The starting design was a 68-residue, three-helix minibinder set against a GFA family protein from Rhodobacterales. Its first and third helices made most of the contact, with a smaller share from the second. The structures and changes in binding described here were all predicted by computation, not measured.

Target sequence: MSDEDQIQQGQCLCGAVQVTLSGGMGLTMQCHCSECQTVMGGGPAYITMVDRSAVTMSGEVGRYTVKGNSGGDVTRCFCPVCGTPTHSELEKYPDKYVLKVGIFAPQSAAAPAIAIWTGSAPDWHPIPEGIPCFVQRPVPRA

Starting binder: SSKKEKLSKFFDYMMGIMAQYAKEMAENAGDEDAREETERSFHEKMDNIAEEYPEEFEDFMDFFADAG

On binder helix 1, Ser8 and Asp12 met the target's Asp95 and Lys96, Phe11 lay against its Met49, and Tyr21 rested on its Pro132 and Phe134. On helix 3, Phe63 and Phe64 covered a hydrophobic target surface around Met29, while Asp66 hydrogen-bonded to the target loop at Asn69 and Ser70. Each variant was made from the best design so far, called the working design, and compared with it.

In silico, the affinity of the S8R, A19L, D66N variant fell below that of the starting design. Arg8 turned a hydrogen bond to the target's Asp95 into a salt bridge, and Leu19 reached the target's Leu27. Asn66, however, lost Asp66's hydrogen bond to the target's Ser70 backbone and its contact with Val74, which may have outweighed those gains.

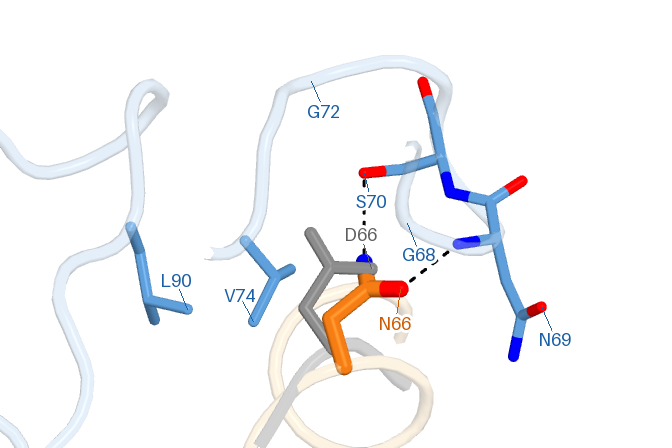
D66N beside the target's Asn69, Ser70 and Val74, with the old side chain gray, the new one orange and target residues blue. These views use one predicted model apiece and draw its polar contacts as dashes; the description keeps to bonds found in a majority of the models.

The H43M, D66E variant was predicted to bind about as well as the working design. Met43, on helix 2, settled against the target's Pro140. Glu66 kept the hydrogen bonds to the target's Asn69 and Ser70, suggesting that a longer carboxylate can also accept bonds from this loop's backbone.

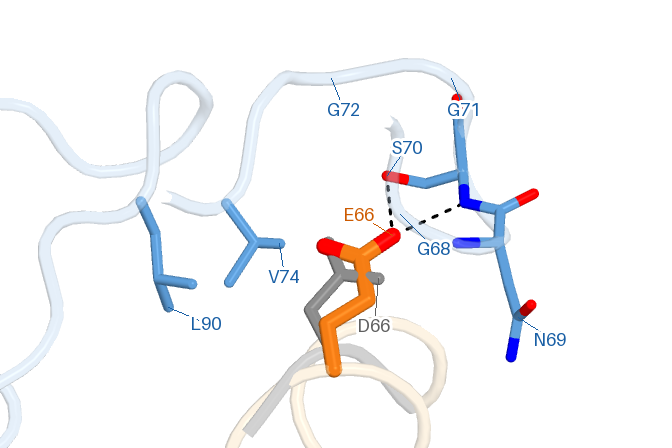
D66E with the target's Asn69, Ser70 and Val74.

When binding was modelled for the D12N, A67V variant, it held about as strongly as the working design. Asn12 traded the salt bridge with the target's Lys96 for a hydrogen bond, but also removed a negative charge near the target's Asp51, so the effects may have cancelled. Val67, in the binder's tail, gained contact with the target's Ile47.

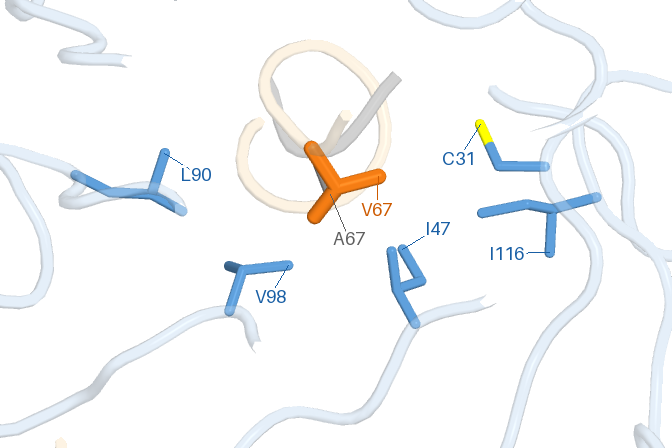
A67V with the target's Cys31, Ile47 and Ile116.

The computed affinity of the F42A, D62A, G68H variant was on par with the working design. Ala42 left the target's Phe134 for Pro140, and Ala62 gave up salt bridges to the target's Lys92 and Arg137. The binder's terminal His68 lay against the target's Cys31 and Ile47, its backbone bonding to Ser88 and Lys100 instead of Arg76, perhaps offsetting the losses.

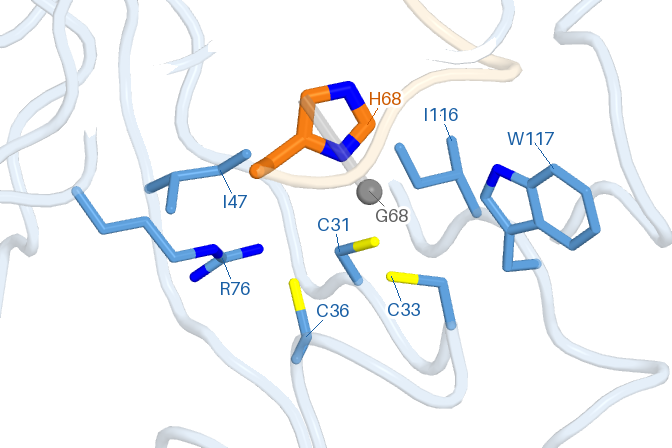
G68H with the target's Cys31, Ile47 and Arg76.

The F11H, Y21H variant was predicted to bind the target worse. His11 stayed on the target's Met49 and Tyr93 but lost Lys96, and His21 kept the target's Pro132 but lost Phe134. Smaller, more polar rings probably covered these largely nonpolar patches less well.

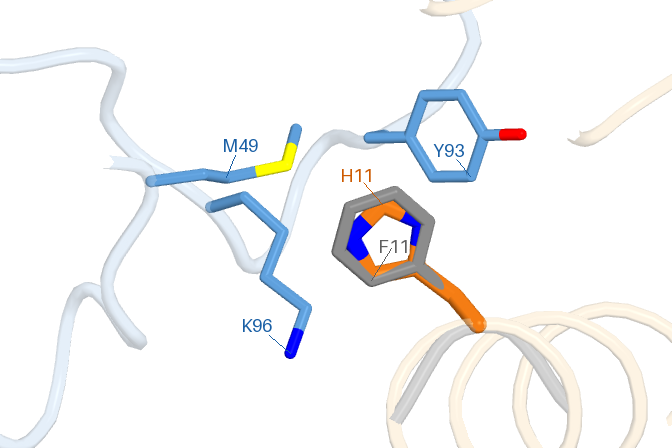
F11H with the target's Met49, Tyr93 and Lys96.

For the F11Q, A19P, A65T variant, modelled binding was far weaker than for the working design. No reliable bound arrangement emerged, so there were no new contacts to read. Proline within helix 1 would be expected to disrupt it, and glutamine put a polar group where Phe11 had met the target's Met49, but neither was tested alone.

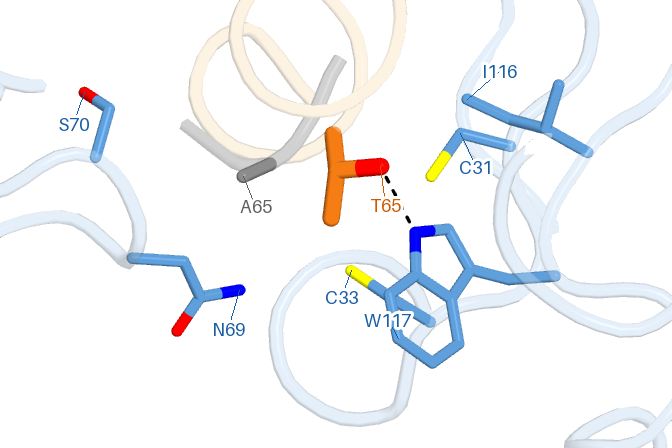
A65T with the target's Asn69, Ser70 and Trp117.

In silico, the Y21M, A22I, E58L variant lost affinity. Ile22 added the target's Leu27 to its contact with Ala113, but Leu58 gave up the salt bridge to the target's Arg137. Like histidine before it, Met21 reached the target's Pro132 but not Phe134, hinting that tyrosine's broad ring suits this spot.

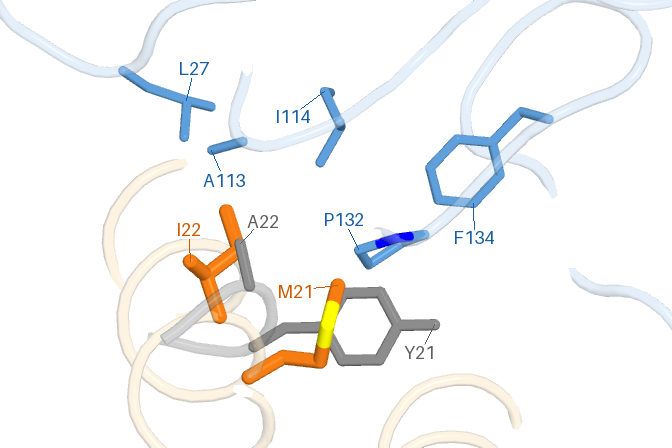
A22I and Y21M with the target's Leu27, Ala113, Pro132 and Phe134.

The L7E, F11M, A67P variant was expected to bind worse than the working design. Met11 kept all of phenylalanine's partners, while Glu7 only grazed the target's Lys92. Pro67 lay against the target's Trp117, and the adjacent Asp66 no longer packed against the target's Ser70. These modest shifts did not clearly explain the decline.

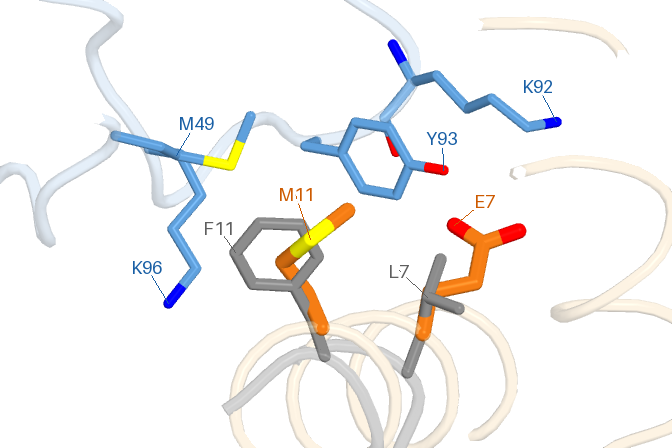
F11M and L7E with the target's Met49, Lys92, Tyr93 and Lys96.

Binding was next computed for the M18N, R35K, F63A variant, and it came out weaker. Ala63 still touched the target's Leu90 and Tyr93 but could not reach Met29 or Met49. Asn18 left the target's Phe134 and Pro138 for Leu27, and Lys35 made no lasting contact. The binder shifted, breaking its links to the target's Asp95 and Lys96, plausibly because large hydrophobic side chains had been holding it in place.

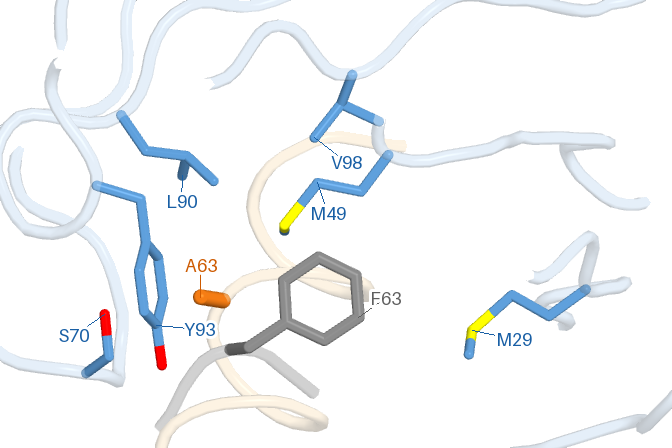
F63A with the target's Met29, Met49, Leu90 and Tyr93.

The predicted affinity of the R35M, F60Q, D66V variant declined relative to the working design. Met35 stayed clear of the target, and Gln60 gained a hydrogen bond to the target's Pro138 backbone. Val66 kept only the target's Val74, since a hydrocarbon side chain cannot hydrogen-bond to the Asn69–Ser70 loop. Together with the asparagine and glutamate variants, this suggested a preference for a carboxylate at binder position 66.

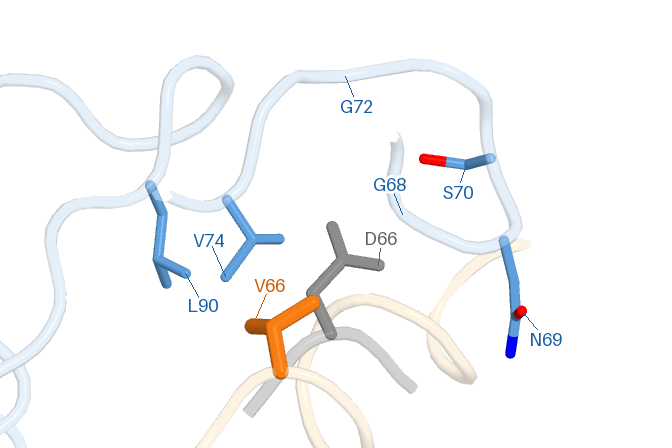
D66V with the target's Asn69, Ser70 and Val74.

The F11M, F60W variant was predicted to bind the target better. Phe60 had only brushed the target's Tyr93, whereas the larger Trp60 lay against its Pro138, and aromatic rings stack well on proline. Met11 held the target's Met49 and Tyr93, and nearby Met15 gained the target's Met29. Because F11M had also appeared in a poorer variant, tryptophan seemed the likelier contributor, though it was not isolated. Both mutations were carried into the working design.

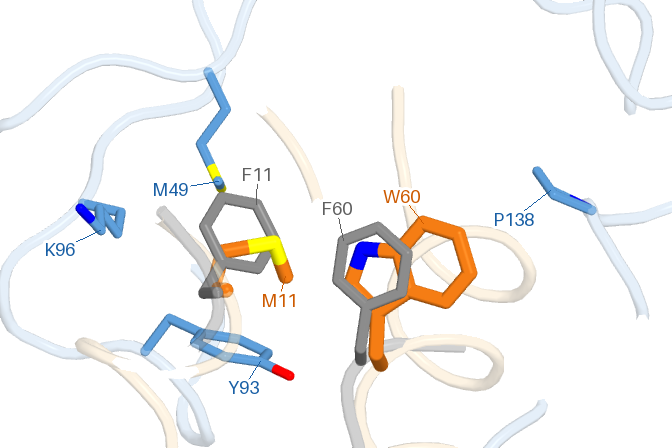
F11M and F60W with the target's Met49, Tyr93, Lys96 and Pro138.

With S8D, F64W and A67P added, modelled binding was far weaker than in the new working design. Trp64 kept the same partners as phenylalanine, and Pro67 met the target's Cys33 and Trp117. Asp8 replaced a hydrogen bond to the target's Asp95 with a like charge beside it, and Met11 slipped off the target's Met49. Repulsion was a plausible cause, although the proline might also have contributed.

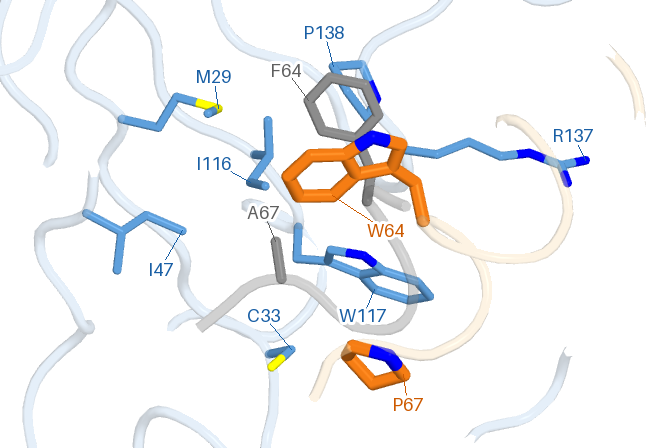
F64W and A67P with the target's Met29, Cys33, Ile116 and Trp117.

In silico, affinity dropped sharply for the D12K, R35K variant. Neither lysine made steady contact, so Asp12's salt bridge to the target's Lys96 was gone, and Ser8 also lost its bond to the target's Asp95. Position 35 had hardly touched the target, pointing to position 12, where neutral asparagine had seemed tolerated but a positive charge was probably repelled by Lys96.

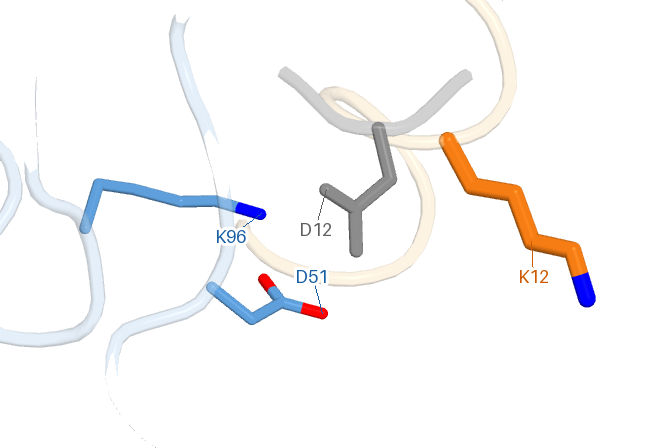
D12K with the target's Asp51 and Lys96.

The S8D, S41A, F64W variant was predicted to bind worse. Asp8 found a salt bridge to the target's Lys96 but sat near its acidic Asp51 and Asp95, while position 41 remained out of contact. Trp64 gained the target's Met49 at the expense of Ile116 and Arg137, and that arginine lost its salt bridges to the binder's Glu58 and Asp62.

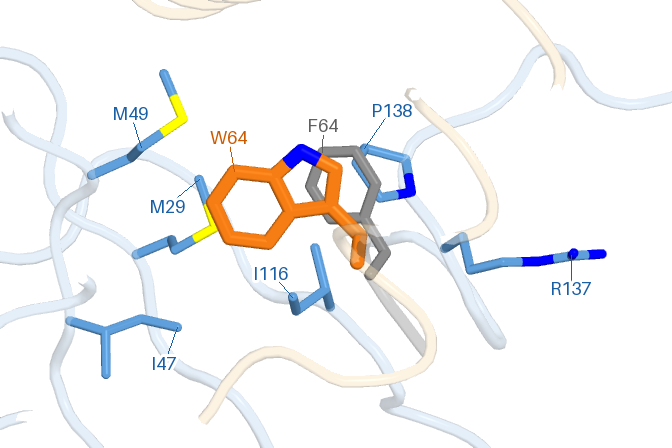
F64W with the target's Met29, Met49, Ile116 and Pro138.

Binding computed for the T38I, F64W variant was weaker than for the working design. Position 38 made no steady contact before or after, so this was the closest look at Trp64 alone. It again gained the target's Met49 and lost Ile116, while Glu58 parted from the target's Arg137 and Phe63 from its Met29. The extra bulk apparently unsettled neighboring contacts in this setting.

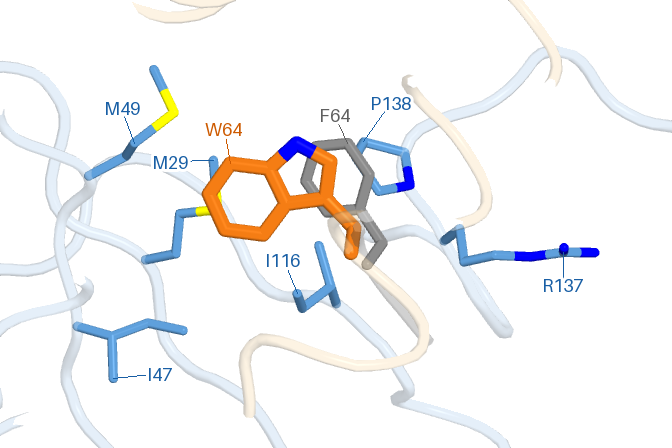
F64W with the target's Met29, Met49, Arg137 and Pro138.

The modelled affinity of the L7W, M11I, A22E variant fell steeply. The binder moved, with Trp7 taking over the target's Met49 and Ile11 barely reaching its Gly26 and Leu27. Glu22 left the target's Ala113 for Ile131, and Ser8 lost the target's Asp95. Added bulk at position 7 and a charge at the nonpolar site of position 22 could each have displaced helix 1.

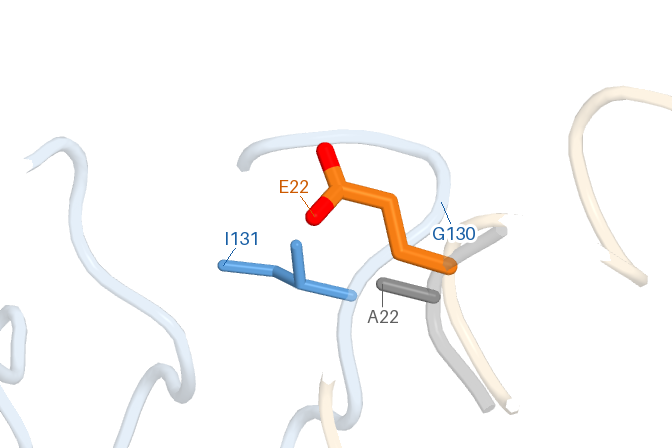
A22E with the target's Gly130 and Ile131, the old binder laid onto the new pose.

The R35L, F64M variant was predicted to bind far worse. Leu35 had no steady partner. Met64 only skimmed the target's Met29, Ile116 and Trp117, losing the close packing and backbone hydrogen bond of Phe64, and Glu58 and Asp62 let go of the target's Arg137. A slim, flexible chain probably could not fill the space that an aromatic ring had occupied.

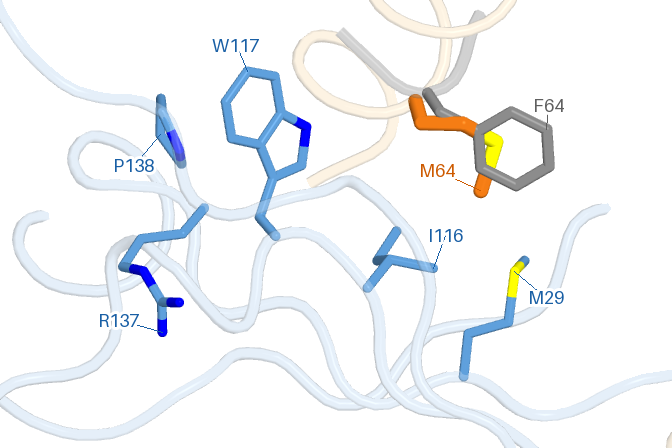
F64M with the target's Met29, Ile116, Trp117 and Arg137.

When binding was modelled for the Q20N, F64W, A65D variant, it was stronger than for the working design. Position 20 stayed out of contact. Trp64 reached the target's Met49 while retaining Met29, Ile116, Arg137, Pro138 and the backbone bond to Trp117. Glu58 again lost the target's Arg137, but Asp65, in place of an alanine whose backbone had bonded to the target's Asn69, now formed a salt bridge with that arginine. This replacement may explain why tryptophan fared better here, though no variant isolated A65D. All three mutations were kept.

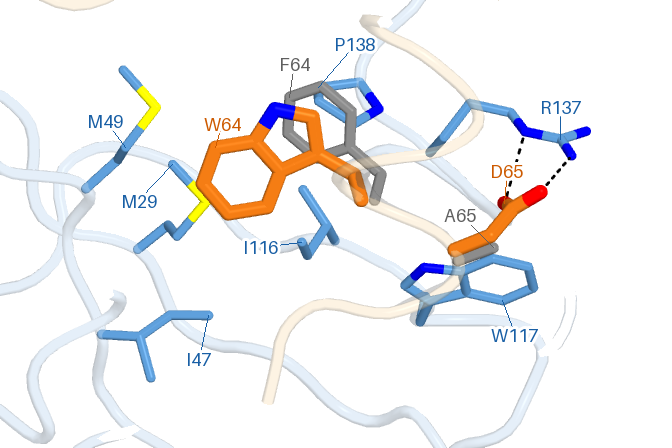
F64W and A65D with the target's Met29, Met49, Ile116, Trp117 and Arg137.

That variant was the best overall, differing from the start by F11M, Q20N, F60W, F64W and A65D. Its interface was modelled with confidence, and it was predicted to bind far better than the starting design.

Final binder: SSKKEKLSKFMDYMMGIMANYAKEMAENAGDEDAREETERSFHEKMDNIAEEYPEEFEDWMDFWDDAG

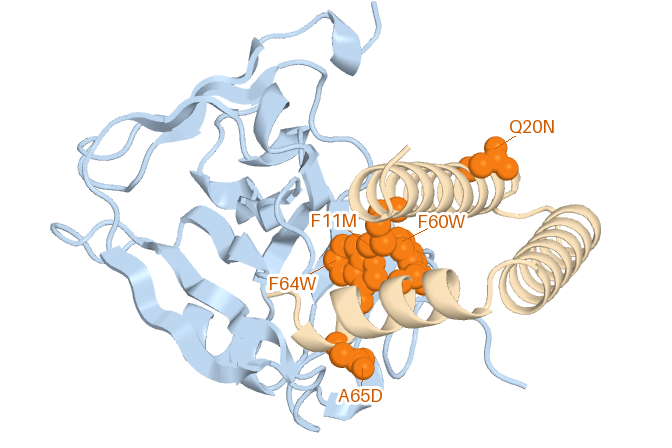
The final complex, with the target pale blue, the binder pale orange and the side chains that differ from the start as orange spheres.

For this target, the predictions favor an aromatic core on binder helix 3: Trp60 on the target's Pro138, Phe63 on its Met49, Leu90 and Tyr93, and a ring at position 64 between its Met29 and Ile116. Tryptophan at 64 came out ahead only in the variant that also placed Asp65 by the target's Arg137. Beside this core, they favor a carboxylate at position 66 for the target's Asn69–Ser70 loop. On helix 1, they favor methionine or phenylalanine at 11 against the target's Met49, tyrosine at 21 across its Pro132 and Phe134, serine at 8 for its Asp95, and aspartate or asparagine at 12 for its Lys96.

Although most mutations were tested in combination, the predictions argue against an acid at binder position 8, a positive charge at 12, polar residues at 11, proline within helix 1, and smaller side chains at 63 or 64. Extra contacts at the edges did not reliably improve predicted binding, and designs generally fared best when they kept the hydrophobic center filled and the charges around it paired.